# Antibody Fv variants against a Clostridium IrrE N-terminal-like domain-containing protein

The target was an IrrE N-terminal-like domain-containing protein from Clostridium, or possibly one domain of it.

Target sequence: MDNINIIVAKLINKYCTNDPFEIANEFGINTIMCPLGNIKGHYLIIANEKVFFINSDLSQIDKTIVCAAILGHTILYSDLTTFCLNLDFNKQIRQFIIELLDNIIL

Starting Fv, with the heavy chain (HC) and light chain (LC) each numbered sequentially: VH: QVQLVQSGAEVKKPGASVKVSCKASGYTLTYGSVHWVRQAPGQGLEWMGRISLYSGKTKYAPRLQDRVTMTRDTSTSTVYMELSSLRSEDTAVYYCAREYLLEGFYWGQGTTVTVSS VL: DVVMTQSPLSLPVTLGQPASISCKSSQSQQRRDNDVDLNWFQQRPGQSPRRLIYWNSNRASGVPDRFSGSGSGTDFTLKISRVEAEDVGVYYCMQDFFKSWTFGQGTRLEIK

All structures and effects on binding described here were computed predictions, not laboratory measurements.

## Step 1. HC Arg98Asn and LC Arg31Gln

In the starting design, HC Arg98 in CDR-H3 grazed target Gly28 and Glu49, and LC Arg31 in CDR-L1 grazed target Asn13. Changing them to asparagine and glutamine, respectively, was predicted to be harmful, and the starting design remained the running best. The variant could not be placed reliably on the target. Both mutations removed a positive charge, but this step did not separate their effects.

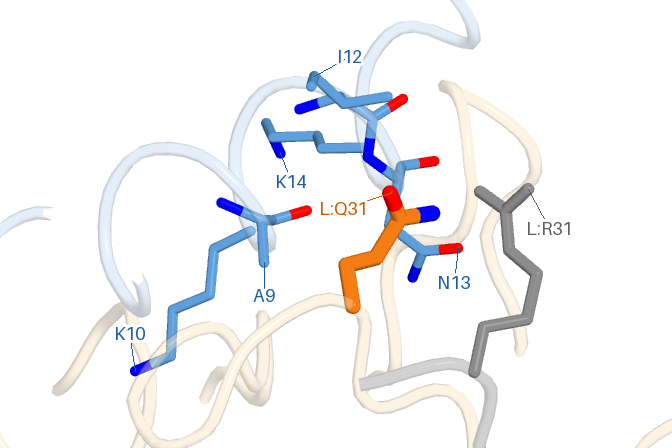
LC Arg31Gln overlaid on the earlier design's pose, with the old side chain in gray, the new one in orange and target residues including Lys10, Asn13 and Lys14 in blue. Throughout, dashed lines are the polar contacts of just the one model drawn; some don't hold up in repeat predictions, and the text doesn't count them.

## Step 2. LC Asp35Ile

LC Asp35 in CDR-L1 hydrogen-bonded to target Asn13 through its backbone. Isoleucine here was predicted to be helpful, and the variant became the running best. Ile35 kept the backbone bond and added packing against target Ala9 and Lys10. A hydrophobic side chain probably suited the alanine methyl group and the aliphatic stem of the lysine better than a carboxylate did.

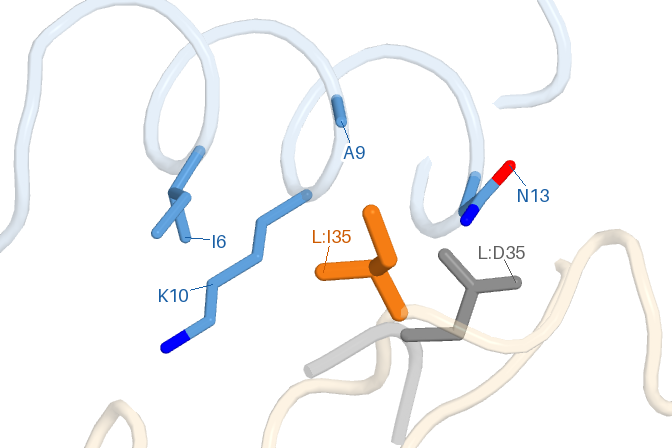
LC Asp35Ile with target Ile6, Ala9, Lys10 and Asn13.

## Step 3. HC Leu101Gly

HC Leu101 in CDR-H3 lay against target Phe27 and Ile29 and shared a backbone hydrogen bond with Phe27. Its mutation to glycine was predicted to be harmful and was not kept. Gly101 only brushed target Tyr15, Glu26 and Phe27, and HC Tyr31 lost its packing against target Ile29. Glycine likely left this hydrophobic patch uncovered and loosened the loop.

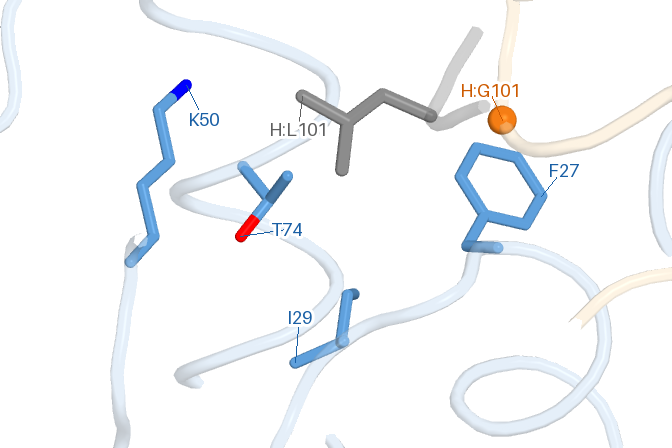
HC Leu101Gly with target Phe27, Ile29, Lys50 and Thr74.

## Step 4. HC Glu99Arg

Arginine replaced HC Glu99, a CDR-H3 residue that formed a salt bridge with target Lys14. The predicted effect was very harmful, leaving the running best unchanged. No dependable binding pose emerged. The charge reversal presumably turned attraction to the lysine into repulsion.

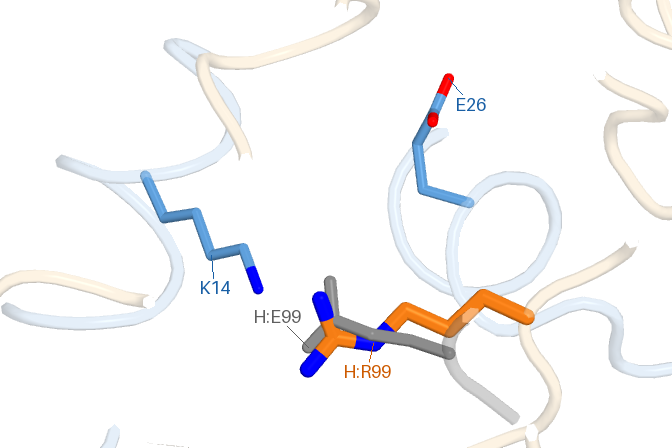
HC Glu99Arg with target Lys14 and Glu26.

## Step 5. HC Tyr54Ser

HC Tyr54 in CDR-H2 rested against target Asn25. Serine at this position was predicted to be helpful and was carried forward. Ser54 hydrogen-bonded to Asn25, while HC Arg50 gained a salt bridge with target Glu26 and LC Asp37 gained packing against target Lys14. A small hydroxyl side chain probably matched the polar amide better than a bulky ring, and may have let neighboring residues settle closer.

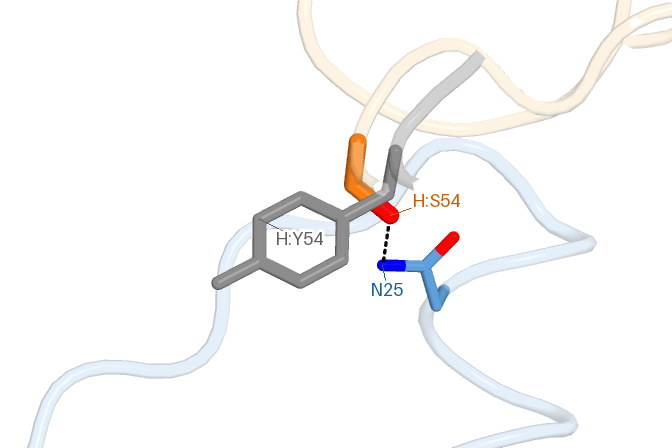
HC Tyr54Ser with target Asn25.

## Step 6. HC Gly26Ile and HC Leu102Ile

HC Gly26 in CDR-H1 had no persistent target contact, whereas HC Leu102 in CDR-H3 packed against target Phe27 and Ile75. Placing isoleucine at both positions was predicted to be strongly harmful, and the pair was dropped.

Ile26 likewise made no lasting contact, and Ile102 kept the leucine's partners. The salt bridge to target Glu26 passed from HC Arg50 to LC Lys99, and packing was lost between LC Ile35 and target Ala9 and between LC Asp37 and target Lys14. Either β-branched side chain might have strained its loop, but neither was tested alone.

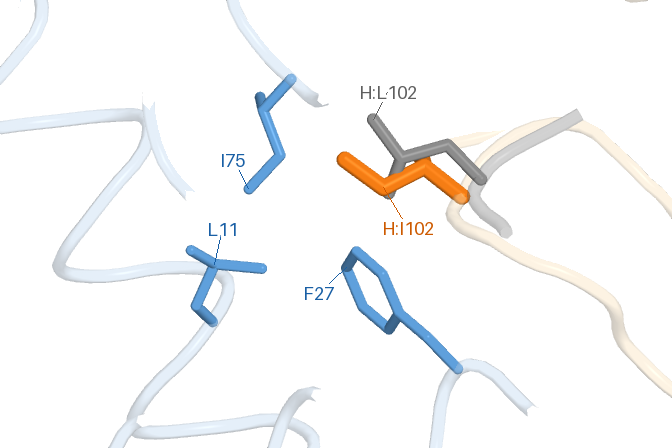
HC Leu102Ile with target Leu11, Phe27 and Ile75.

## Step 7. LC Lys99Ala

LC Lys99 in CDR-L3 shared a backbone hydrogen bond with target Lys14 and packed against target Tyr15. Shortening it to alanine was predicted to be probably harmful, so lysine stayed. The backbone bond survived but the Tyr15 contact did not, suggesting that the long side chain offered useful packing against the tyrosine.

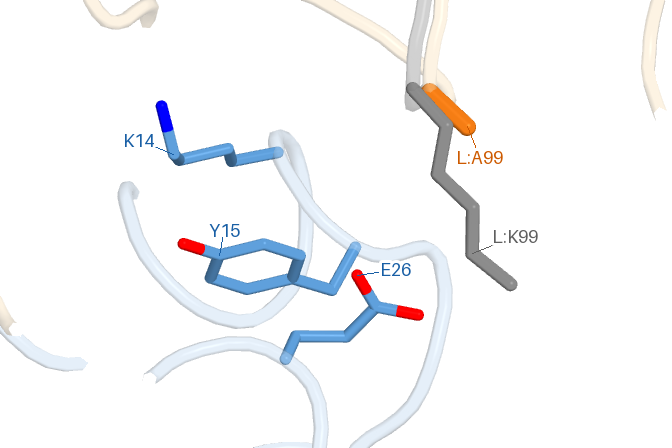
LC Lys99Ala with target Lys14, Tyr15 and Glu26.

## Step 8. HC Arg98Asn

HC Arg98, which only skimmed target Gly28 in the running best, was now changed to asparagine on its own. This was predicted to be very harmful and was not retained. As in step 1, no reliable complex was obtained. So slight a contact did not explain the loss, although the arginine may have supported the shape of CDR-H3 from its base.

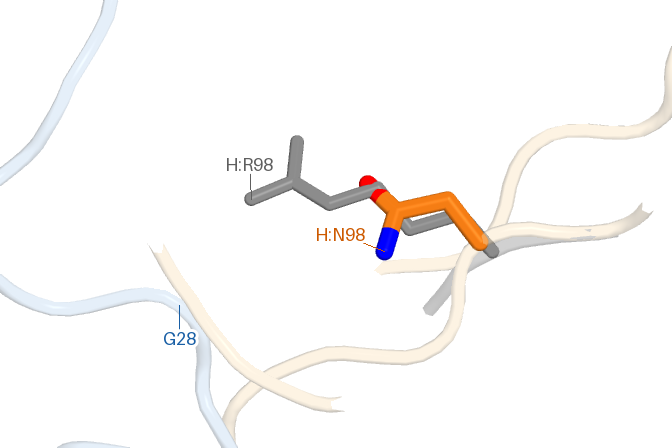
HC Arg98Asn overlaid on the earlier design's pose, with target Gly28.

## Step 9. LC Asp96Leu

LC Asp96 in CDR-L3 both packed against target Lys14 and formed a salt bridge with it. Leucine in its place was predicted to be severely harmful, and aspartate was kept. The variant had no well-defined position on the target. Together with step 4, this suggested that Lys14 needed an acidic partner from each of CDR-H3 and CDR-L3.

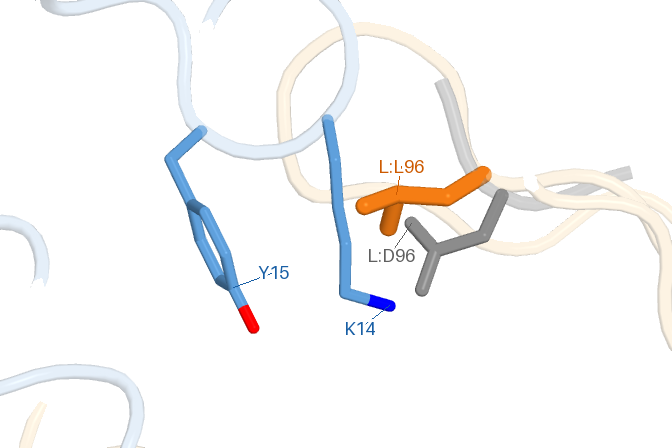
LC Asp96Leu overlaid on the earlier design's pose, with target Lys14 and Tyr15.

## Step 10. LC Phe98Leu

LC Phe98 in CDR-L3 made backbone hydrogen bonds with target Asn13 and Lys14 and packed against Asn13 and Cys16. The mutation to leucine, predicted to be harmful, was set aside.

Leu98 retained only the Cys16 contact. LC Phe97 lost its packing against target Asn13, as did LC Asp37 against target Lys14. New bonds joined LC Asp33 to target Asn13 and LC Lys99 to target Glu26, but apparently did not make up for the loop's weaker backbone pairing.

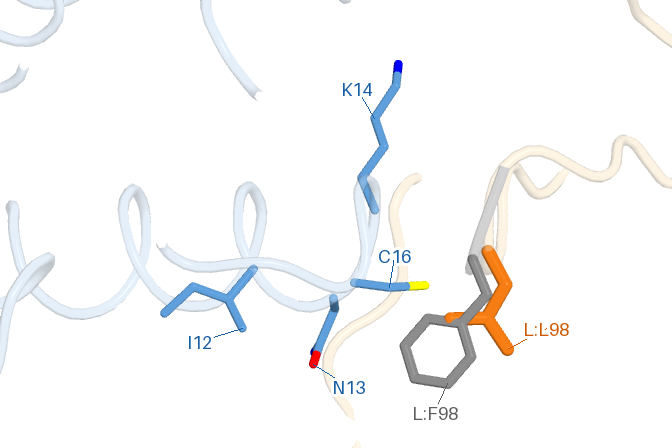
LC Phe98Leu with target Ile12, Asn13, Lys14 and Cys16.

## Step 11. HC Thr28Tyr

HC Thr28 in CDR-H1 hydrogen-bonded to target Glu49 through its backbone and its side chain. Tyrosine was predicted to be harmful here, and the running best stood. Tyr28 made only glancing contact with Glu49. LC Lys99 replaced HC Arg50 in the salt bridge to target Glu26, LC Ile35 lost its bond to target Asn13, and LC Asp37 no longer packed against target Lys14. The short threonine probably held its hydroxyl at a distance from the carboxylate that tyrosine could not match.

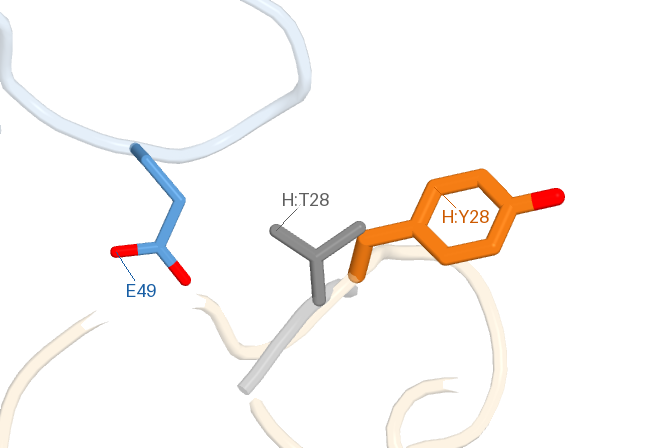
HC Thr28Tyr with target Glu49.

## Step 12. HC Thr28Lys and LC Gln30Asn

HC Thr28, the hydrogen-bonding partner of target Glu49, became lysine, while LC Gln30 in CDR-L1, which had no stable target contact, became asparagine. Together they were predicted to be harmful, and neither was adopted.

Lys28 kept only the backbone bond and formed no salt bridge with Glu49, despite its opposite charge. Asn30 of the LC made no stable contact, and LC Asp37 lost its packing against target Lys14. Loss of the threonine hydroxyl was a plausible cause, consistent with step 11, but the LC mutation may have contributed.

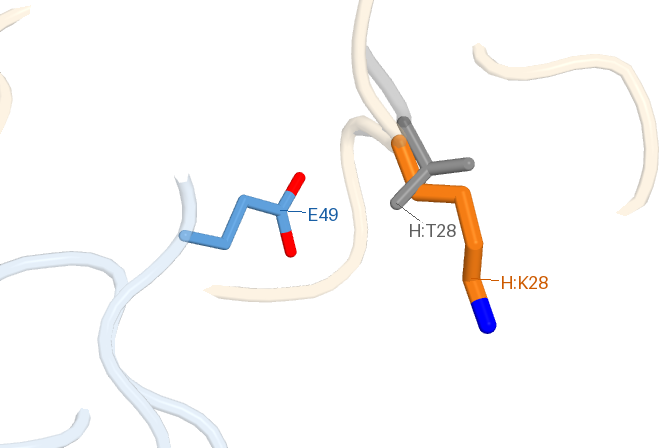
HC Thr28Lys with target Glu49.

## Step 13. HC Glu103Thr

Threonine replaced HC Glu103, a CDR-H3 residue in marginal contact with target Ser78. The mutation was predicted to be highly harmful and was discarded. The variant yielded no trustworthy pose, which the original contact did not account for. Glutamate may have helped to maintain the loop's conformation or charge balance.

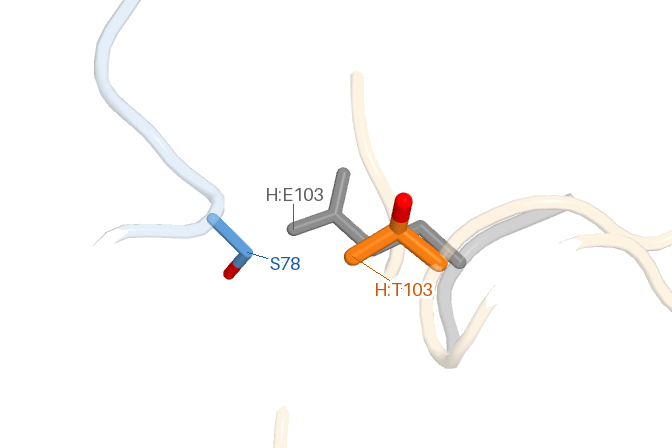
HC Glu103Thr with target Ser78.

## Step 14. HC Ser33Arg and HC Ser54His

HC Ser33 in CDR-H1 hydrogen-bonded to target Glu26, and HC Ser54 to target Asn25. Substituting arginine and histidine, respectively, was predicted to be very harmful, so both serines remained.

Arg33 packed against target Tyr15 and Glu26 and formed a salt bridge with Glu26, but brought its positive charge close to target Lys14. His54 touched Asn25 without the hydrogen bond. HC Ser52 gained a bond to Glu26, while HC Arg50 lost its salt bridge and CDR-L1 lost some packing. Repulsion near Lys14 and renewed bulk at HC position 54 could each have played a part.

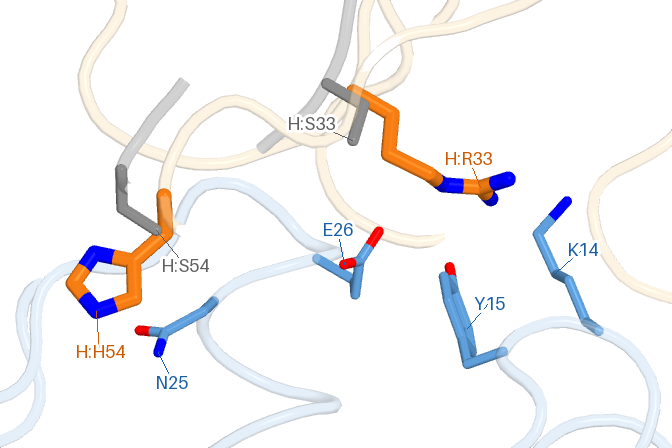
HC Ser33Arg and HC Ser54His with target Lys14, Tyr15, Asn25 and Glu26.

## Step 15. HC Ser52Gln and LC Phe98Arg

HC Ser52 in CDR-H2 had no consistent target contact, while LC Phe98 paired with the backbone of target Asn13 and Lys14 and packed against Asn13 and Cys16. Their mutation to glutamine and arginine, respectively, was predicted to be very helpful and gave a new running best.

Gln52 hydrogen-bonded to target Glu22 and Glu26. LC Arg98 kept the Cys16 contact and, unlike leucine in step 10, the backbone bond with Asn13. LC Asp33 gained a bond to Asn13, although HC Leu102, LC Asp37 and LC Trp55 lost packing against target Phe27, Lys14 and Leu11, respectively. Glutamine's longer reach toward the acidic residues was a plausible source of the gain, but neither mutation could be credited separately.

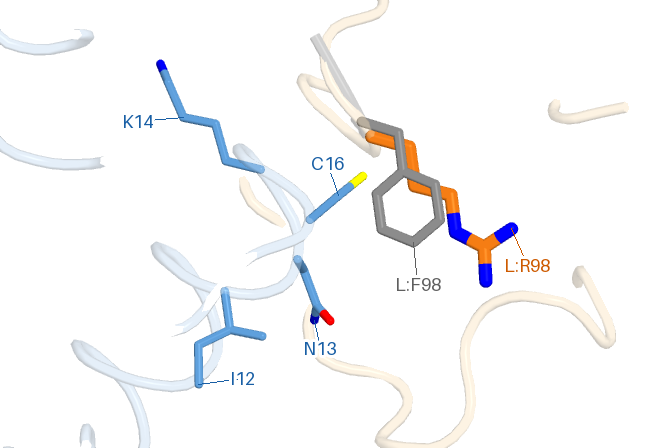
LC Phe98Arg with target Ile12, Asn13, Lys14 and Cys16.

## Step 16. LC Phe97Tyr

LC Phe97 in CDR-L3 lay against target Asn13. Tyrosine was predicted to be harmless but to bring no clear gain, so the running best did not change. Its ring made the same contact, and the added hydroxyl appeared to find no partner on the target.

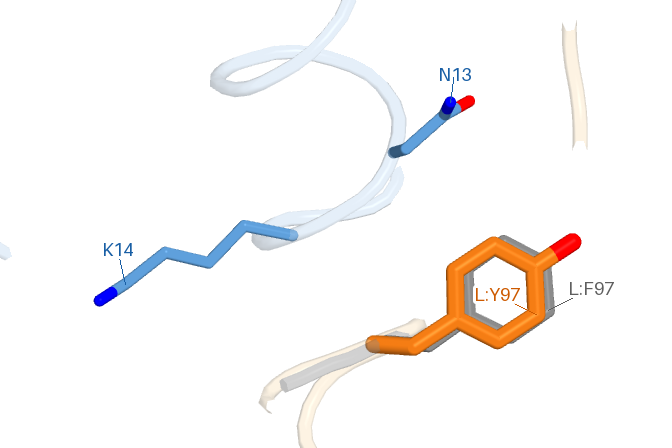
LC Phe97Tyr with target Asn13 and Lys14.

## The best design

The best design came from step 15 and carried HC Ser52Gln, HC Tyr54Ser, LC Asp35Ile and LC Phe98Arg. It was predicted to be far better than the starting design, and its interface was modelled with confidence.

Final sequence: VH: QVQLVQSGAEVKKPGASVKVSCKASGYTLTYGSVHWVRQAPGQGLEWMGRIQLSSGKTKYAPRLQDRVTMTRDTSTSTVYMELSSLRSEDTAVYYCAREYLLEGFYWGQGTTVTVSS VL: DVVMTQSPLSLPVTLGQPASISCKSSQSQQRRDNIVDLNWFQQRPGQSPRRLIYWNSNRASGVPDRFSGSGSGTDFTLKISRVEAEDVGVYYCMQDFRKSWTFGQGTRLEIK

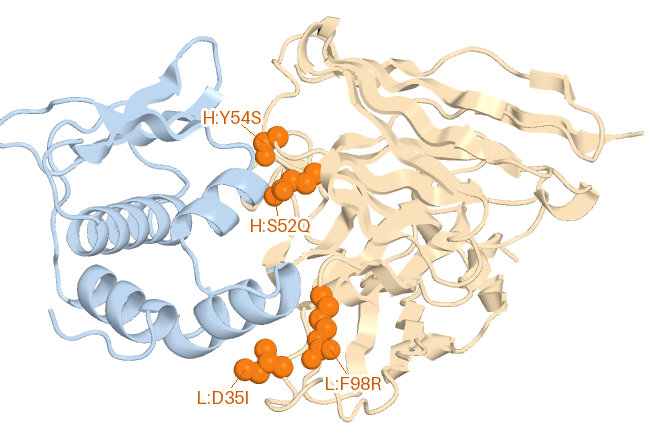
The whole final complex, with the target in pale blue, the binder in pale orange and the side chains that differ from the start as orange spheres.

## What the predictions favored

The predictions favored acidic side chains at HC 99 and LC 96 to pair with target Lys14, and a hydrophobic one at HC 101 to cover target Phe27 and Ile29. Around target Glu22, Asn25 and Glu26, the best design used polar partners: small serines at HC 33 and 54, and the longer HC Gln52 and Arg50. Threonine was preferred at HC 28, facing target Glu49.

On the LC, the predictions favored hydrophobic packing at position 35 and a CDR-L3 backbone paired with target Asn13 and Lys14, probably aided by a long side chain at LC 99 against target Tyr15. Either phenylalanine or tyrosine served at LC 97. HC Tyr27, Tyr31 and Tyr100 and LC Trp55 supplied further packing but were never varied.

The predictions argued against removing the acids beside target Lys14 or adding positive charge there, and against bulky rings at HC 28 and 54. They also disfavored the replacements tried at HC Arg98 and Glu103, even though these residues scarcely touched the target.